User: The target is SecB from Alphaproteobacteria, a chaperone in protein export. Where does this 87-residue minibinder sit on it?

Target: MANEFPNGNGTGAADAAPSMSALIQYTKDFSFENPKAPRALGQQSQQGPQMSLQVNVSTVVLGDTDYETVLRLEGKAELDNDTLFAFDLSYAGVFRLVNVPQEHIHPVLVIDCARLLFPFARQIIADAVQGGGFPPFYVPTIDFAQLYQQRVQELQGEGAPNA

Starting binder: MRFTLSIEDDDGNRARVRIDGNRLVLEYIDDDGNTERFTFELDDPLAGEDDPEFWIEVMETLAAWFSPKQARLLRRLVREFRREASQ

Computed backbone of the complex, before any changes:
Amino acid sequence: MANEFPNGNGTGAADAAPSMSALIQYTKDFSFENPKAPRALGQQSQQGPQMSLQVNVSTVVLGDTDYETVLRLEGKAELDNDTLFAFDLSYAGVFRLVNVPQEHIHPVLVIDCARLLFPFARQIIADAVQGGGFPPFYVPTIDFAQLYQQRVQELQGEGAPNA
Amino acid sequence: MRFTLSIEDDDGNRARVRIDGNRLVLEYIDDDGNTERFTFELDDPLAGEDDPEFWIEVMETLAAWFSPKQARLLRRLVREFRREASQ
Repeated sequence: MANEFPNGNGTGAADAAPSMSALIQYTKDFSFENPKAPRALGQQSQQGPQMSLQVNVSTVVLGDTDYETVLRLEGKAELDNDTLFAFDLSYAGVFRLVNVPQEHIHPVLVIDCARLLFPFARQIIADAVQGGGFPPFYVPTIDFAQLYQQRVQELQGEGAPNA
Repeated sequence: MRFTLSIEDDDGNRARVRIDGNRLVLEYIDDDGNTERFTFELDDPLAGEDDPEFWIEVMETLAAWFSPKQARLLRRLVREFRREASQ
């Protein structure tokens, strides 16, 4: 997110500060599966479920100042190689970026805008898992700036494992 | 991060966490040696996994799958983890 900049070198009062506005938010796609109900209720195991999670952030240019950020959260809980539940949520918003330098648009969308979407997506998932008869599953807090840096490093390597 | 911590209550029940890069294993071991084990694994690295608070959130989520008695010891494990990881 751009901060208000002090005027040090000839930028006048007429220069507008960079800004980002969230215009609308929506569930773009959501699936929840509970394939072993009710049979899983009678099973006993010495091991509890194995849980896994995957996060992806993508963007779409909608116009000169308007962009869509899509936060995709996929996860599942497995027990004895059976799926107890699985979810796949694509939660999105449209954002207007004004006076943001071109090189900063993509980081703002995948960091700042994704961060804004995350608490809503997290609650949608928790509610669905609880509705399936399980303890609610709260996706742990994601550092979207670090996620972005990891993705950038994966694209830049030459001869390195992350190239 | 890589981290292991184990605690024991007065009745001989133990709670243990092991974190090995992208995987967390949480265990409750009663005084007879019966073990309940839950795991959380990332398919790809998630940003934040080097932050102890990320793993605390995972442990708190997994604790809801244990009985109330077991969860009490696991919450003590979380408090000890927070102290140890802040050093």

Reply: Its fourth strand pairs with a SecB strand, while its first helix lies against a proline-rich target loop. All structures and binding outcomes here are computed, not measured.

User: Taking that binder as the parent sequence, what do the replacements F38R and F54A do?

Reply: This variant ranks far lower. Phe38 in the binder's strand rests against target Gly48 and Pro49, and Phe54 in its helix against target Pro140. The variant cannot be placed reliably. Lost nonpolar packing is a plausible cause, but neither replacement is isolated.

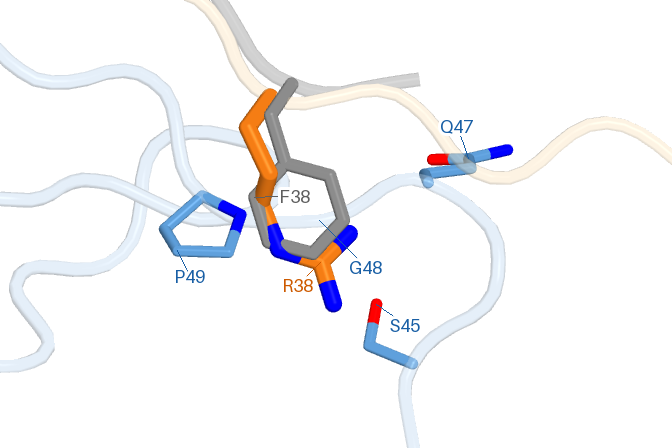
F38R near target Gly48 and Pro49, with the old side chain gray, the new one orange and target residues blue. In every panel, a dashed line is a polar contact in that particular model; the description keeps to bonds found in a majority of the models.

User: What about L46I with E57R?

Reply: The pair is predicted to be very harmful. The binder's loop residue Leu46 touches target Val55, while its helical Glu57 forms a salt bridge with target Arg122 and hydrogen bonds with Thr141. No dependable complex emerges afterward. Charge repulsion from Arg122 could explain this, though Ile46 may contribute.

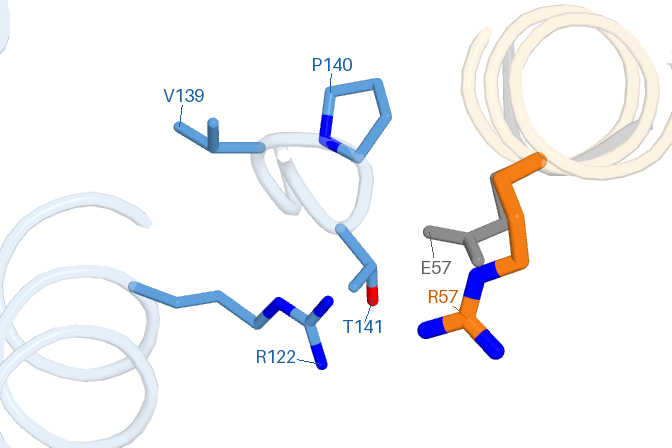
E57R beside target Arg122, Pro140 and Thr141.

User: And R37S with F40L?

Reply: The modelled interaction gets weaker. Ser37 keeps the strand's backbone hydrogen bond to target Gly48. Phe40 reaches target Met51, Leu53 and Phe137, whereas Leu40 misses Leu53, suggesting that the smaller side chain fills this hydrophobic patch less well.

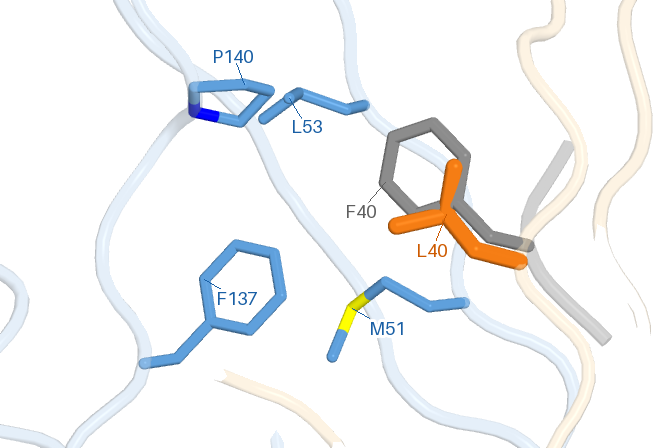
F40L among target Met51, Leu53 and Phe137.

User: How do E41R and D44N fare?

Reply: This variant is predicted to bind better and becomes the parent sequence. Arg41 retains the backbone bonds to target Met51 and Leu53. In the loop, Asp44 only grazes target Gln54, but Asn44 lies against it and hydrogen-bonds to the Val55 backbone. Binder Ala47 gains a bond to target Gln150, while binder Thr39 loses one to Pro49. The closer loop fit may help, as may the altered charge.

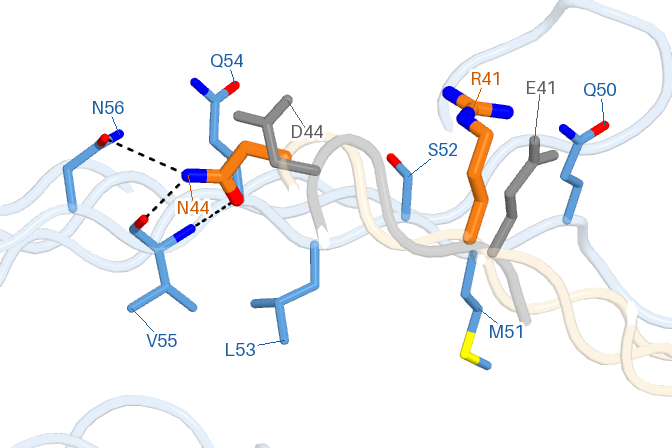
E41R and D44N along target Gln50 through Asn56.

User: What does P45Y do?

Reply: It ranks about the same and is not kept. Pro45 in the loop skims target Leu147 and Arg151; tyrosine contacts target Ile142, Gln146 and Leu147 and bonds to the Asp143 backbone. Neighbouring contacts shift, with binder Leu46 leaving target Val55, so gains and losses may cancel.

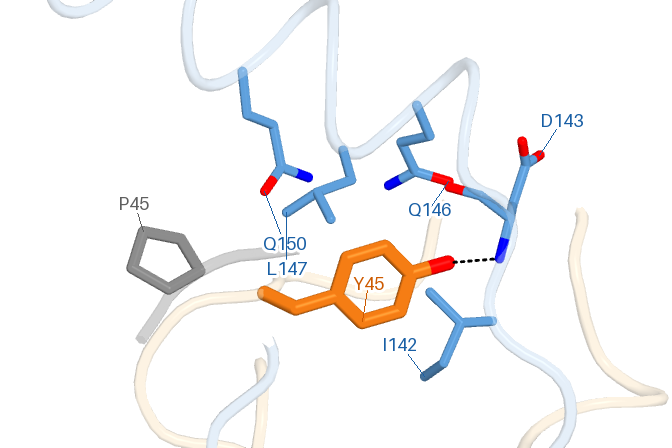
P45Y near target Ile142, Asp143, Gln146 and Leu147.

User: And E36Y?

Reply: It is predicted to be harmless but no improvement, so the parent sequence stays. Glu36 in the binder's strand hardly reaches target Gln46, while tyrosine leans on it. Covering a polar loop residue may simply be worth little.

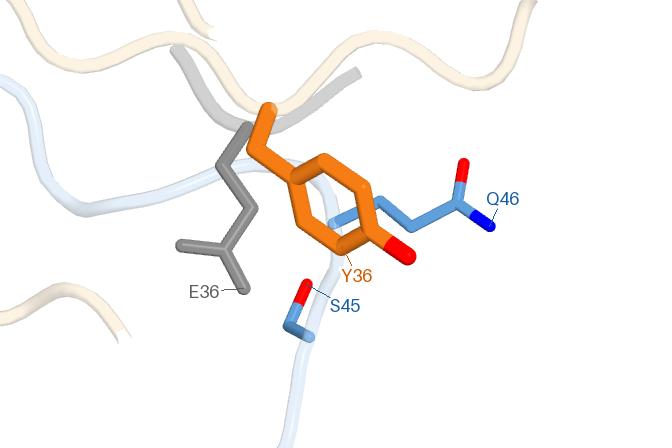
E36Y beside target Ser45 and Gln46.

User: What happens with F38K and T39I?

Reply: The variant is expected to be a much weaker binder. In the parent sequence, Phe38 covers target Gly48 and Pro49, and Thr39 touches Gln50 and pairs with Met51. The new contacts are too uncertain to describe. As with Arg38, positive charge may suit this spot poorly, but both cases involve a second replacement.

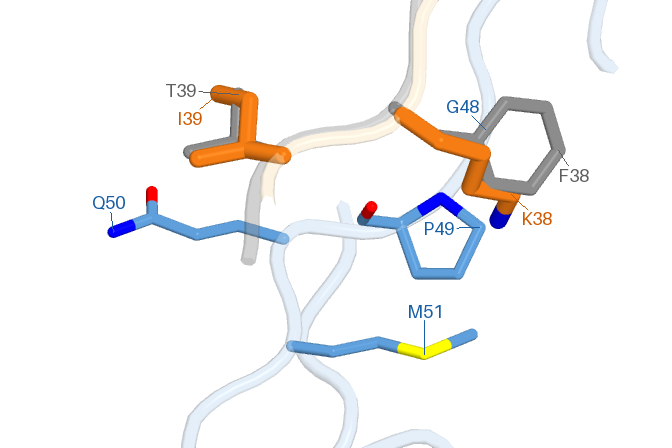
F38K and T39I laid onto the earlier design's pose, beside target Gly48 through Met51.

User: How about A47I and G48E?

Reply: The ranking is essentially unchanged, and neither is carried forward. Binder Ala47 contacts target Gln146, Leu147 and Gln150, while isoleucine keeps only Gln150. Binder position 48 just brushes target Gln146 either way. The added bulk seems to find nothing to fill.

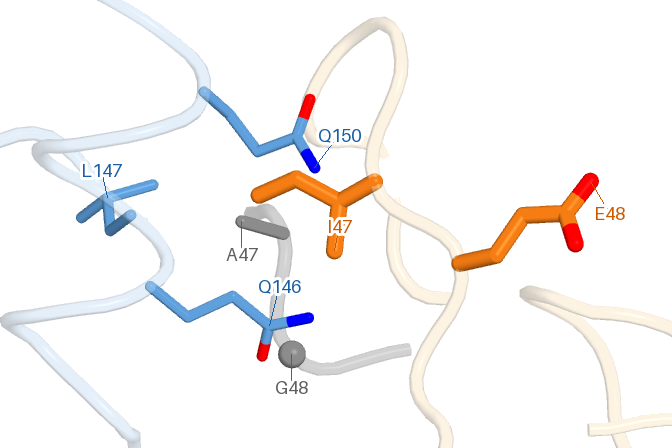
A47I and G48E facing target Gln146, Leu147 and Gln150.

User: What does F38L do?

Reply: It is predicted to be helpful and joins the parent sequence. Leucine gives up the ring's contact with target Gly48 but stays on Pro49, and binder Thr39 regains its backbone bond to that proline. A smaller hydrophobic side chain may let the strands pair more comfortably.

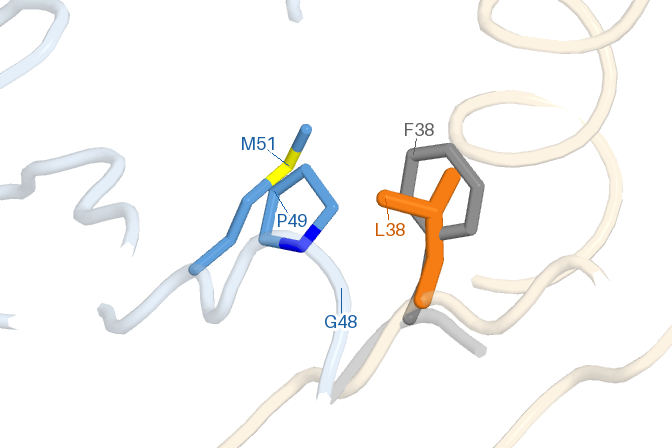
F38L near target Gly48, Pro49 and Met51.

User: And L38S?

Reply: That ranks lower. Serine touches target Gly48 and hydrogen-bonds to the Pro49 backbone, but loses leucine's packing on the proline. Binder Thr61 also loses its bond to target Tyr138. Nonpolar contact appears more valuable here than an added polar bond.

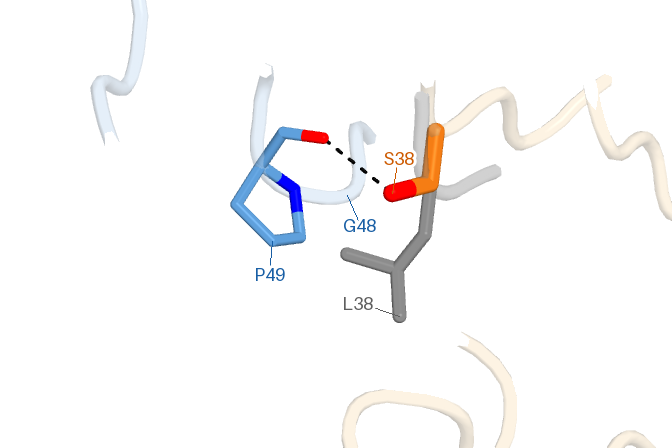
L38S beside target Gly48 and Pro49.

User: What about E36N?

Reply: It is predicted to bind worse. Glutamate makes only glancing contact with target Gln44, and asparagine with target Gly48. The contacts do not explain the decline.

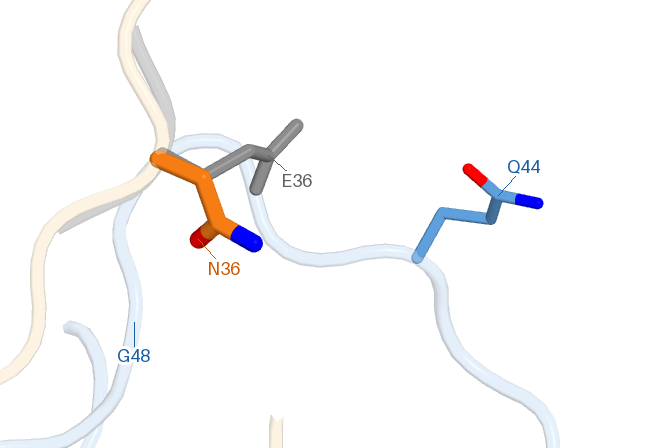
E36N near target Gln44 and Gly48.

User: How do R37V and R41V compare?

Reply: Together they weaken the modelled interaction. Val37 makes a backbone bond to target Gly48, which Arg37 now only grazes. Val41 keeps arginine's pairing with target Met51 and Leu53 and adds contact with Gln50. These gains leave the result unexplained, though removing two positive charges might matter.

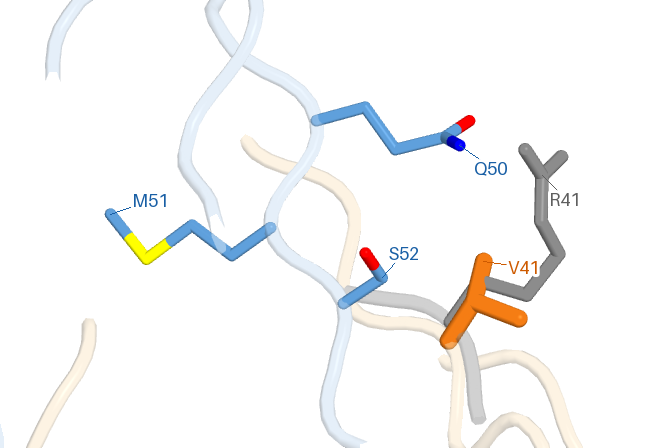
R41V alongside target Gln50, Met51 and Ser52.

User: And D43E with V58A?

Reply: They are predicted to be harmless, with no clear gain, and are not adopted. Glu43 keeps the loop's backbone bond to target Leu53 but trades aspartate's hydrogen bond to Ser52 for packing along Ser52 through Gln54. In the helix, Ala58 largely loses valine's contact with target Pro140. The effects could offset each other.

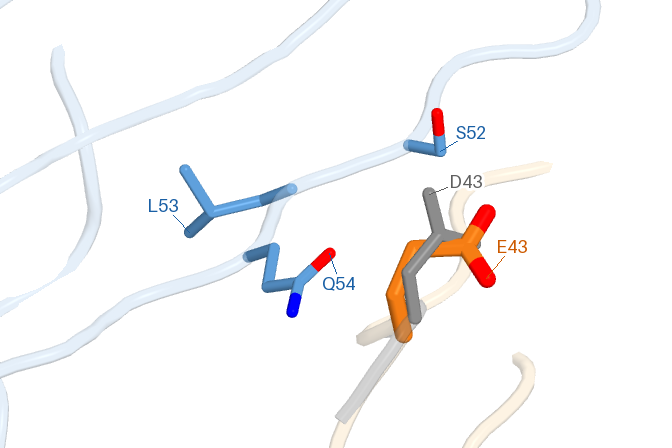
D43E beside target Ser52, Leu53 and Gln54.

User: What do R41T and L46E do?

Reply: The combination is predicted to be harmful. Thr41 preserves the backbone pairing, but Glu46 lies against target Leu147 and Gln150 instead of leucine's partner, Val55. Losing that hydrophobic contact, or making the binder more negative, could be responsible.

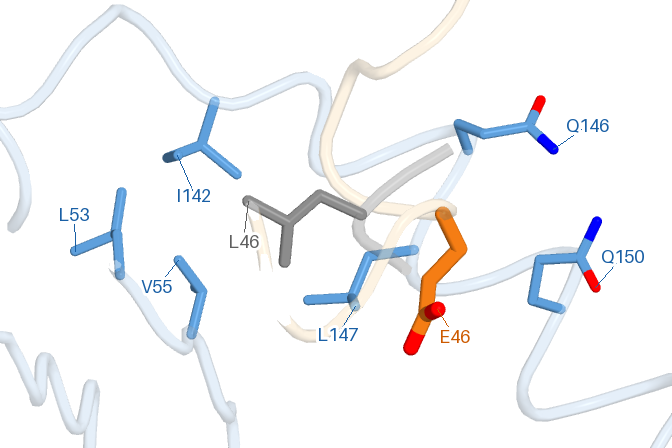
L46E among target Val55, Leu147 and Gln150.

User: What does P45Y do in the current parent sequence?

Reply: Here it ranks lower. Proline's backbone bond to target Arg151 gives way to tyrosine contacts with target Ile142, Asp143, Gln146 and Leu147. These resemble the earlier tyrosine's contacts and do not account for the different outcome.

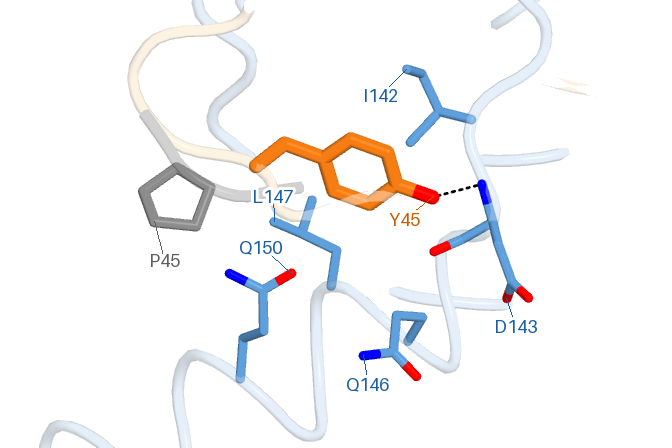
P45Y with target Ile142, Asp143, Gln146 and Leu147.

User: And P45Q with A47P?

Reply: This variant is expected to be a weaker binder. The backbone bond from binder position 45 moves from target Arg151 to Gln150, and Pro47 scarcely meets Gln146 and Gln150, where alanine sits closely. Relocating a rigid proline may distort the loop.

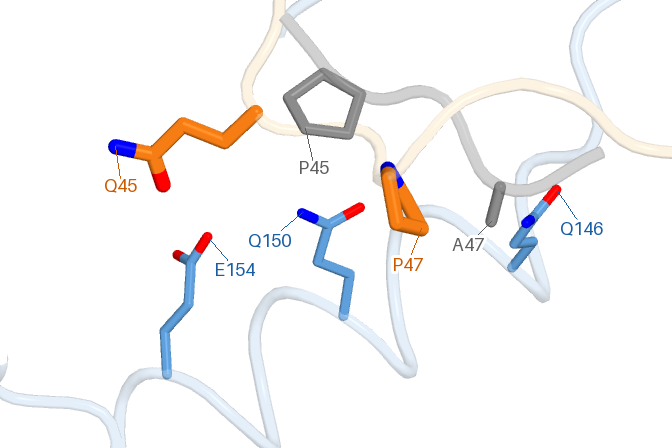
P45Q and A47P near target Gln146, Gln150 and Glu154, with the old binder laid onto the new pose.

User: Which design ranks highest overall?

Reply: The one carrying F38L, E41R and D44N. It is predicted to bind far better than the start, with a confidently modelled interface.

Final binder: MRFTLSIEDDDGNRARVRIDGNRLVLEYIDDDGNTERLTFRLDNPLAGEDDPEFWIEVMETLAAWFSPKQARLLRRLVREFRREASQ

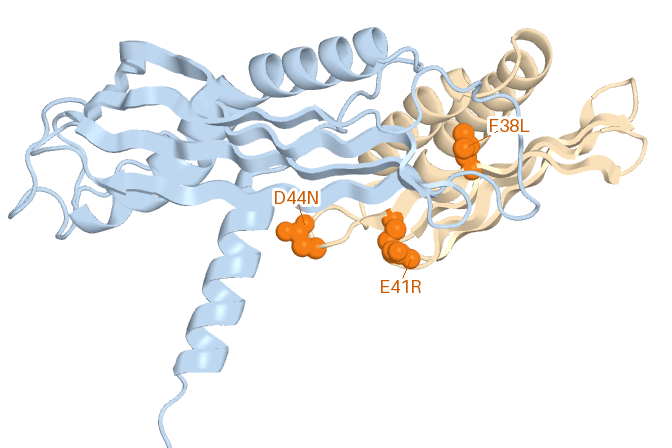
The final complex, with the target pale blue, the binder pale orange and the side chains from F38L, E41R and D44N as orange spheres.

User: What does this target want from a binder?

Reply: The predictions favor a strand whose backbone, at binder Thr39, Arg41 and Asp43, pairs with target Pro49, Met51 and Leu53. Hydrophobic side chains support it: leucine at binder position 38 outranks both phenylalanine and serine, while Phe40 spans target Leu53 and Phe137.

In the following loop, they favor neutral, polar Asn44, introduced together with Arg41, and retaining Pro45, hydrophobic Leu46 and small Ala47. On the binder's helix, acidic Glu57 meets target Arg122, and nonpolar Phe54 and Val58 cover target Pro140. Binder Thr61, Leu62 and Trp65 contact further hydrophobic surface, though no variant tests them.

The predictions argue against serine at binder position 38 and asparagine at 36. Less certainly, since the replacements come in pairs, they discourage positive charge at 38 or 57, negative charge at 46, smaller residues at 40 or 54, and removing the arginines at 37 and 41. Extra contacts alone do not ensure a higher rank.